Mutations in a minibinder against a bacterial phosphoesterase

The target was a bacterial phosphoesterase, or possibly one domain of it. Its binding site comprised a strand edge, nearby loops and a short helix.

Target sequence: MKLGVLADSHDHLDRLRRAVEAVRAREVTALIHAGDFVSPFSIPLLGEAGTPVFGVCGNNDGERVGLKARFAEIGGQLWEHPLDVEIQGRRLLVLHEPFGLDGLVAAGTWSAIVYGHTHQVDYRLGSTVVLNPGEVCGWVTGRPTAAVLDLETGEAEILDLS

Starting 85-residue binder: LRLYGHGPMSPEIRERLAELAEEFIEAVEDGDYDEAEDILEEILDIIKEDGFNANPYYFVAKLLYEISEEAYRFFNEDSARALRR

The two are predicted to dock like this:
């Protein structure tokens, strides 16, 4: 079970398209976006994954009505974080801002916790995997990335979109 | 596929947690750490009513982060310690 994991695309539509194509090439079965899409115009690109799409709103996602409408059009789900979901027996938590992350890990409830916001790749293997896929846009770090997470094994691949 | 804890928090629970967070901030900032720990236990009891519920936990953590860095750090560290048990 492989998930495509994106965050912080910030309306960089060319890199978002490349991110979706890259995770799709890894035959992911769902797409997760941990927030900061910004414009509703970016949402149709997420639909090109051809999988279920789950998103959470980030701190820069102010066009909530438009974002929700576009998610509905692609058959996806957009949530206020946290998003707490079980997929094939594995529980996933999705945040944008990682407030309380230490306690959420310590609770032992989730197989994986995905977050965004910092634009920094963060991968910690453990009984609860922690993953930040980095930024799709690449504007803060100079390194545009996406990730593929195997939810059964906790293994992650960071995809460089340069 | 199963979704957890995604309904809006009841107004009663949200209000109660906000009150406890304010009391917690005051206790931590006044150095009343025994009182702060008692309040933290009450917060965690509410959060764990149906297993550990991420939504109310995150609500409290974010509220503390926005208002008092000292209270947030105490909460984050001590709740993690309590939950590891």
């Amino acid at each position: 079970m492989k998930l495509g994991v994106l965050a912080d695309s910030h309306d960089h539509l060319d890199r978002l398209r490349r991110a979706v194509e890259a995770v799709r090439a890894r035959e992911v079965t769902a797409l997760i976006h941990a927030g900061d899409f910004v414009s509703p115009f970016s949402i149709p690109l997420l639909g090109e994954a051809g999988t279920p799409v789950f998103g959470v709103c980030g701190n820069n996602d102010g066009e909530r009505v438009g974002l929700k409408a576009r998610f509905a059009e692609i058959g996806g789900q957009l949530w206020e974080h946290p998003l707490d979901v079980e997929i094939q027996g594995r529980r996933l938590l999705v945040l944008h801002e990682p407030f309380g992350l230490d306690g959420l890990v310590a609770a032992g409830t989730w197989s994986a916790i995905v977050y965004g916001h910092t634009h920094q790749v963060d991968y910690r293997l453990g009984s609860t995997v922690v993953l930040n896929p980095g930024e799709v846009c690449g504007w803060v770090t100079g390194r545009p990335t996406a990730a593929v997470l195997d939810l059964e094994t906790g293994e992650a691949e960071i995809l460089d979109l340069s | 596929l199963r979704l957890y804890g995604h309904g809006p928090m009841s107004p009663e629970i949200r209000e109660r947690l906000a009150e406890l967070a304010e009391e917690f901030i005051e206790a931590v900032e006044d150095g009343d750490y025994d009182e702060a720990e008692d309040i933290l236990e009450e917060i965690l009891d509410i959060i764990k009513e149906d297993g550990f519920n991420a939504n109310p936990y995150y609500f409290v953590a974010k509220l503390l982060y926005e208002i008092s860095e000292e209270a947030y750090r105490f909460f984050n560290e001590d709740s993690a310690r309590a939950l590891r048990r």

All structures and changes in binding were computed, not measured. Each mutant was compared with the incumbent, the best design up to that point. Residues belong to the binder unless assigned to the target.

The first mutant combined Phe52→Ile with Arg84→His. Phe52, in a loop, lay against target Leu104, Ala107 and Trp110, and helical Arg84 against target Ala106. The pair was predicted to be harmless but was not retained. Ile52 met target Thr109 instead and His84 only grazed Ala106, suggesting some latitude at both positions.

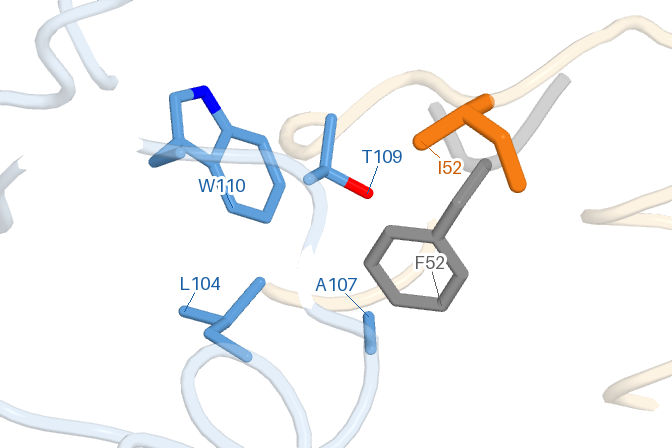
Phe52→Ile near target Leu104, Ala107, Thr109 and Trp110, with the old side chain gray, the new one orange and target residues blue. The close-ups each come from a single predicted structure, whose polar contacts are dashed; some don't hold up in repeat predictions, and the text doesn't count them.

Tyr57→Leu and Asn76→Arg altered two helices. Tyr57 covered target Gly100, Gly103 and Leu104, while Asn76 hydrogen-bonded to target Asp102. This mutant ranked far lower. Leu57 no longer reached Gly100, and a salt bridge from Arg76 to Asp102 did not compensate. Glycines leave backbone exposed, which a flat ring may cover better than a branched chain.

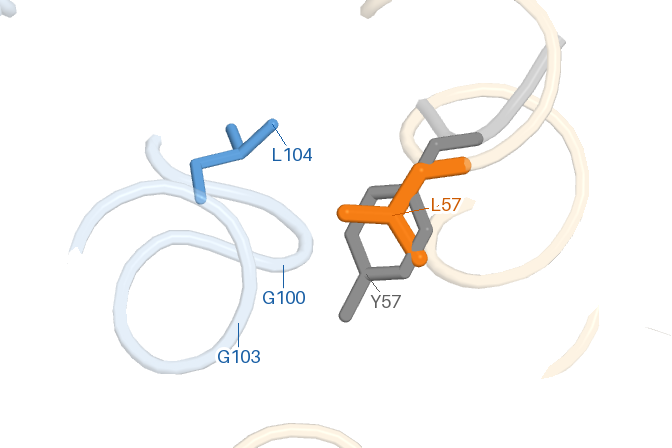
Tyr57→Leu beside target Gly100, Gly103 and Leu104.

Phe52→Leu and Tyr57→Lys replaced both aromatic rings contacting target Leu104. The result was a much poorer predicted binder, with no reliable placement on the target. A charged, flexible lysine plausibly suited this nonpolar patch badly.

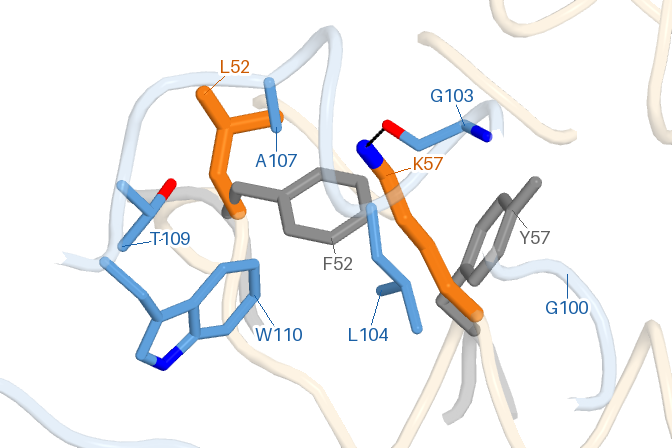
Phe52→Leu and Tyr57→Lys with target Gly100, Gly103, Leu104, Ala107, Thr109 and Trp110.

Ala54→Gly removed a methyl group nestled among target Pro82, Leu93 and Trp110, and Tyr65→Ile removed a ring from target Phe99. Together they were expected to reduce affinity greatly, and the binding mode became uncertain. Lost packing or a helix loosened by glycine could have been responsible.

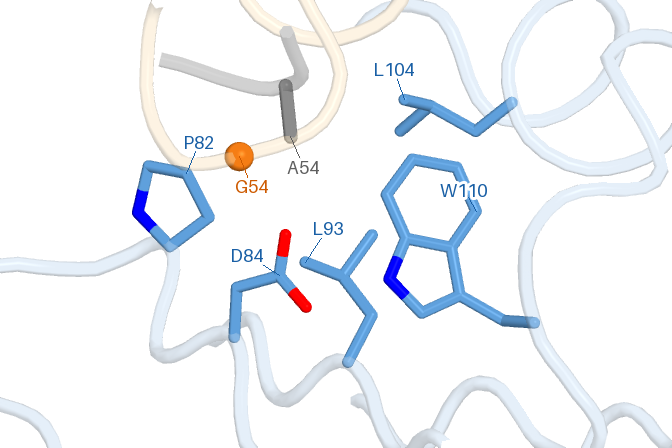
Ala54→Gly overlaid on the earlier pose, near target Pro82, Asp84, Leu93, Leu104 and Trp110.

Tyr65→Glu was paired with Leu83→Pro. The original residues rested on target Phe99 and on target Gly103 and Ala106, respectively. The mutant ranked far below the incumbent and could not be docked with confidence. Glutamate is a poor partner for a phenyl ring, and proline may have disrupted the last helix.

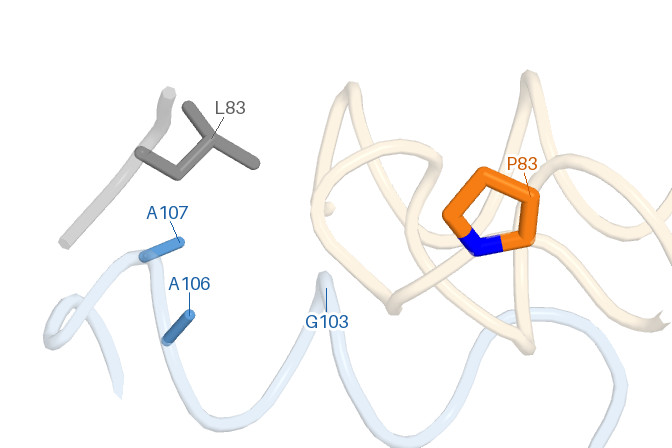
Leu83→Pro overlaid on the earlier pose, near target Gly103, Ala106 and Ala107.

Leu1→Glu changed the terminal residue, which touched target Phe54 and Val85, while Phe52→Leu changed the ring beside target Trp110. The ranking was essentially unchanged, and the incumbent stayed. Glu1 contacted target Phe54 and Ile87, and Leu52 kept target Ala107 and Trp110. This tolerance pointed to Tyr57→Lys as the likelier cause of the earlier loss involving Leu52.

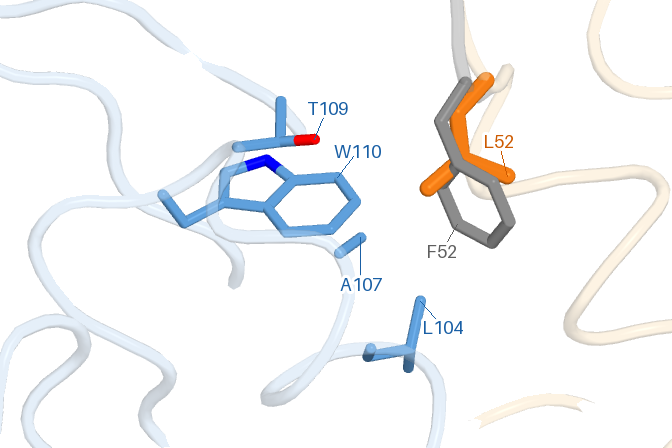
Phe52→Leu near target Leu104, Ala107, Thr109 and Trp110.

His6→Gly was combined with Asn55→Asp. Loop residue His6 contacted target Trp79, Leu83 and Asp84, hydrogen-bonding to the Asp84 backbone, whereas Asn55 only brushed target Pro82. The pair was predicted to be helpful, and the mutant became the incumbent. Both new residues lay at the fringe of target His81, with Asp55 also skimming Pro82. The contacts did not explain the gain, although glycine may have relaxed the loop.

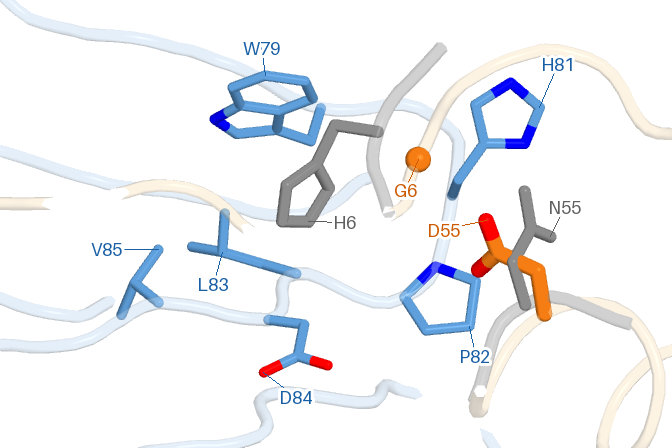
His6→Gly and Asn55→Asp near target Trp79, His81, Pro82, Leu83, Asp84 and Val85.

Tyr4→Phe and Ala61→Arg came next. Tyr4 paired with the target strand at Asp84, lay against target Val85 and Arg91, and hydrogen-bonded to target Glu86. Ala61 faced target Phe99. Predicted binding was much poorer, and no dependable pose emerged. The missing hydroxyl, crowding by arginine, or both could account for this.

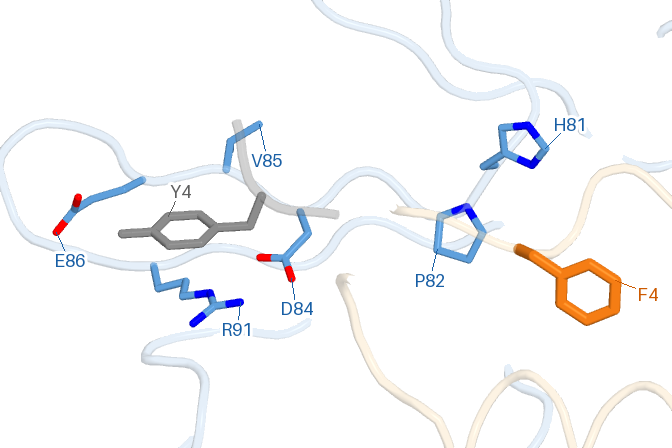
Tyr4→Phe overlaid on the earlier pose, near target His81, Pro82, Asp84, Val85, Glu86 and Arg91.

Ala54→Gly, Tyr58→Asn and Asn76→Glu were then combined. Ala54 touched target Leu93 and Trp110, and Asn76 bonded to target Asp102. Tyr58 lay among target Pro82, Leu95 and Phe99 and bonded to the target's Glu97 backbone. The mutant ranked lower. Asn58 kept that bond and added one to the Phe99 backbone, but lost the packing on Leu95 and Phe99. Gly54 made only faint contact, and Glu76 put a negative charge beside Asp102. Reduced nonpolar burial and charge repulsion probably outweighed the new polar contacts.

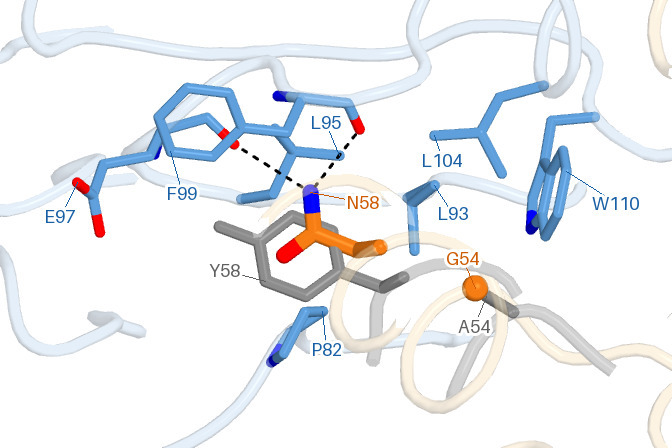
Tyr58→Asn and Ala54→Gly among target Pro82, Leu93, Leu95, Glu97, Phe99, Leu104 and Trp110.

Asn76→Ser, Leu83→Gln and Arg84→Tyr all fell in the last helix, where the original residues met target Asp102, the Gly103/Ala106/Ala107 patch and Ala106, respectively. They were predicted to be very harmful together. Ser76 lost the Asp102 bond, Gln83 made no lasting contact and Tyr84 scarcely reached Ala106. The helix apparently lost both polar and hydrophobic anchorage.

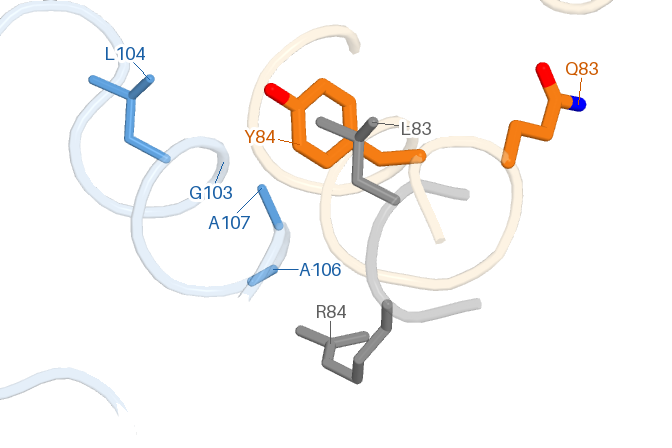
Leu83→Gln and Arg84→Tyr near target Gly103, Leu104, Ala106 and Ala107, with the old binder overlaid on the new pose.

Tyr72→Phe was tested with Ala80→Leu. Tyr72 touched target Phe99 and bonded to the target's Gly100 backbone, while Ala80 sat against target Asp102. A large reduction in affinity was expected. The binder shifted, neither new residue held a contact, and Asn76 left Asp102. Removing the hydroxyl or enlarging the alanine may have dislodged the helix.

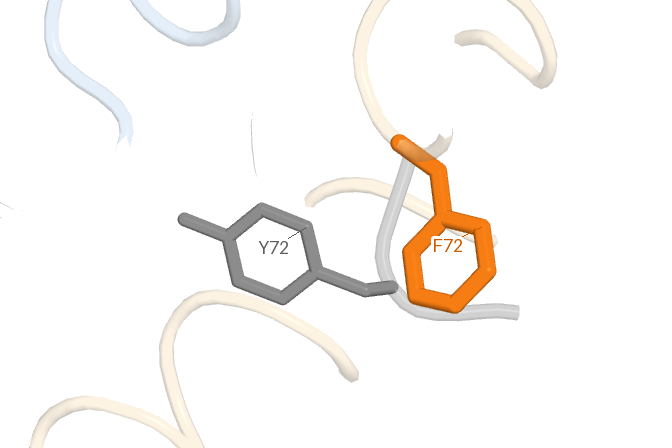
Tyr72→Phe, with the old binder overlaid on the new pose and no target residue close enough to draw.

Arg2→Phe altered a strand residue paired through its backbone with target Glu86, and Tyr72→Arg replaced the ring at target Phe99 and Gly100. This mutant ranked much lower and had no trustworthy pose. Both substitutions at position 72 removed the phenolic hydroxyl, consistent with a role for its hydrogen bond, though neither was tested alone.

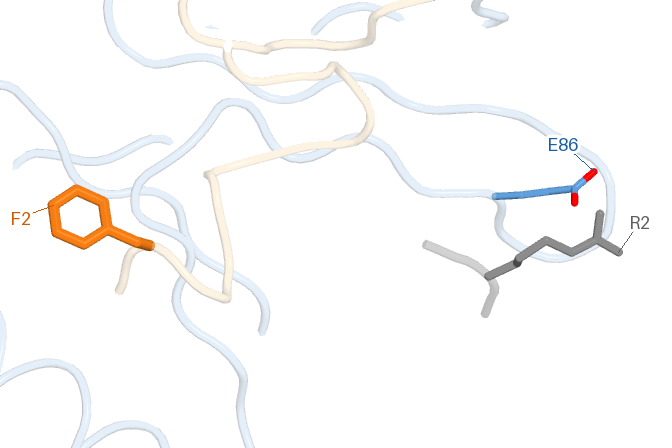
Arg2→Phe overlaid on the earlier pose, beside target Glu86.

Leu1→Ile, Leu83→Phe and Arg84→His changed the binder's two ends. Leu1 touched target Phe54 and Val85, while the other two lay along the target helix around Ala106. The mutant was a poorer predicted binder. Phe83 and His84 preserved their contacts, but Ile1 and Tyr4 both lost Val85. Since Glu1 had lost it harmlessly, looser packing by Tyr4 or an imperfect fit of Phe83 seemed likelier explanations.

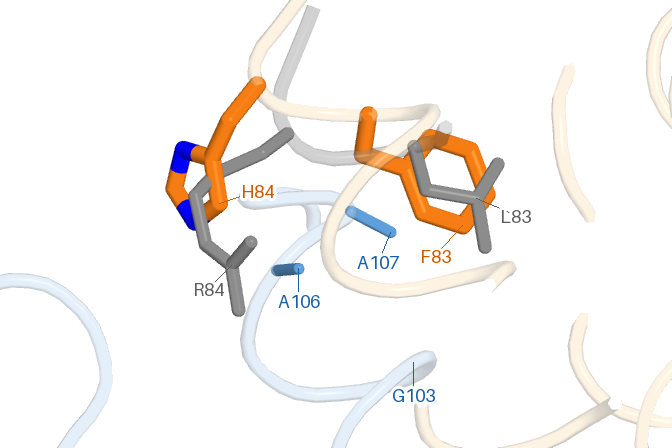
Leu83→Phe and Arg84→His against target Gly103, Ala106 and Ala107.

Phe24→Leu, Asp78→Glu and Ala82→Phe involved helical residues without persistent target contacts. The mutant ranked higher and replaced the incumbent. The new residues also stayed off the target, but Asn76 gained contact with target Gly100 and a bond to the target's Leu101 backbone. Phe52 lost target Leu104, and Arg84 lost target Ala106. Repacking within the binder may have seated its last helix better.

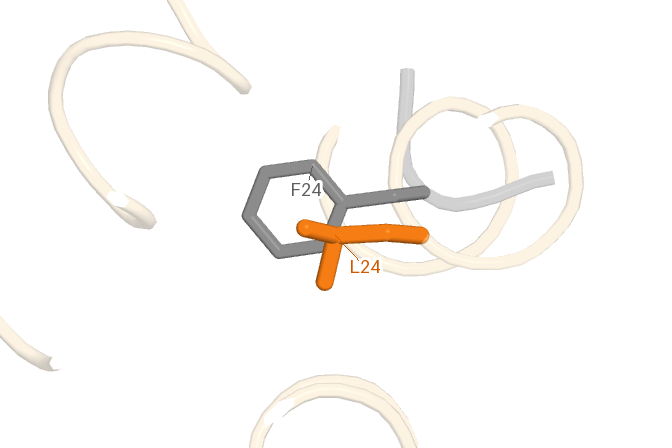
Phe24→Leu, with no target residue close enough to draw.

Lys48→Arg and Pro56→Asp likewise changed helical residues that made no stable contact with the target. They were expected to enhance affinity and were carried forward. Neither engaged the target, but neighboring Tyr57 gained a hydrogen bond to the target's Gly100 backbone, possibly through a small adjustment of its helix.

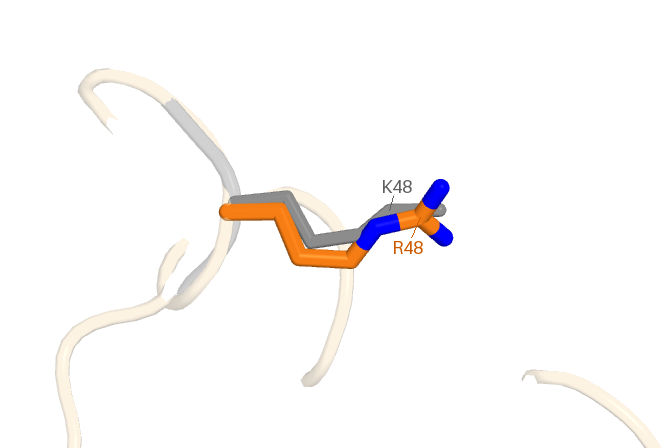
Lys48→Arg, with no target residue close enough to draw.

Arg2→Pro, Asn76→Val and Ser79→Asp were made together. Arg2 paired with target Glu86, Asn76 bonded to the target's Leu101 backbone and Asp102, and Ser79 grazed target Gly103. The mutant fell far below the incumbent in rank. Pro2 kept the backbone bond and Asp79 remained marginal, but Val76 lost all of the asparagine's hydrogen bonds. Tyr72 also left target Phe99, and Ala80 left Asp102. Loss of the amide was the most plausible cause.

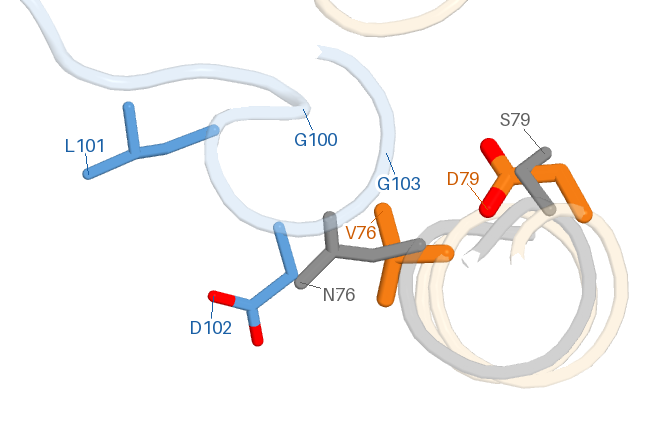
Asn76→Val and Ser79→Asp near target Gly100, Leu101, Asp102 and Gly103.

The best design carried His6→Gly, Phe24→Leu, Lys48→Arg, Asn55→Asp, Pro56→Asp, Asp78→Glu and Ala82→Phe. It ranked far above the starting binder, and its interface was modelled with confidence.

Final sequence: LRLYGGGPMSPEIRERLAELAEELIEAVEDGDYDEAEDILEEILDIIREDGFNADDYYFVAKLLYEISEEAYRFFNEESARFLRR

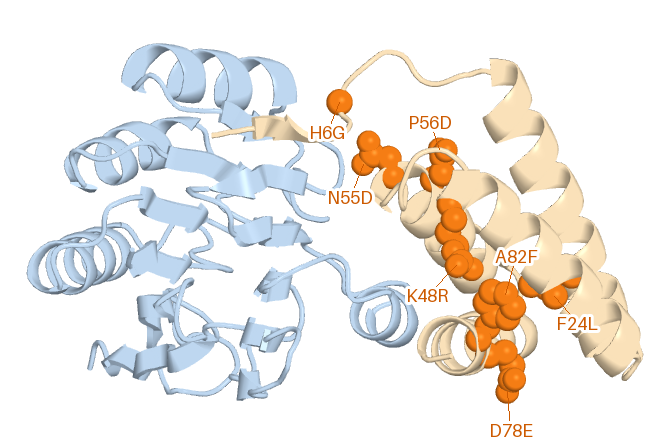
The final complex, with the target pale blue, the binder pale orange and side chains differing from the start as orange spheres.

The predictions favored a binder that paired positions 2 and 4 with the target strand at Asp84 to Glu86 and covered the target's Glu97 to Trp110 segment with helices. Tyrosines at 4, 57, 58 and 72 supplied both packing and hydrogen bonds, and Tyr65 added a ring against target Phe99. Small alanines suited positions 54, 61 and 80, leucine suited 83, and the neutral amide of Asn76 suited the start of the target helix at Leu101 and Asp102. Positions 1, 52 and 84 tolerated some variation.

The predictions disfavored mutants that removed those tyrosines, enlarged Ala61 or Ala80, put glycine at 54, or replaced Asn76 or Leu83, although every mutation was tested in combination. Gains came from the interface margin and from outside it, with these central side chains left intact.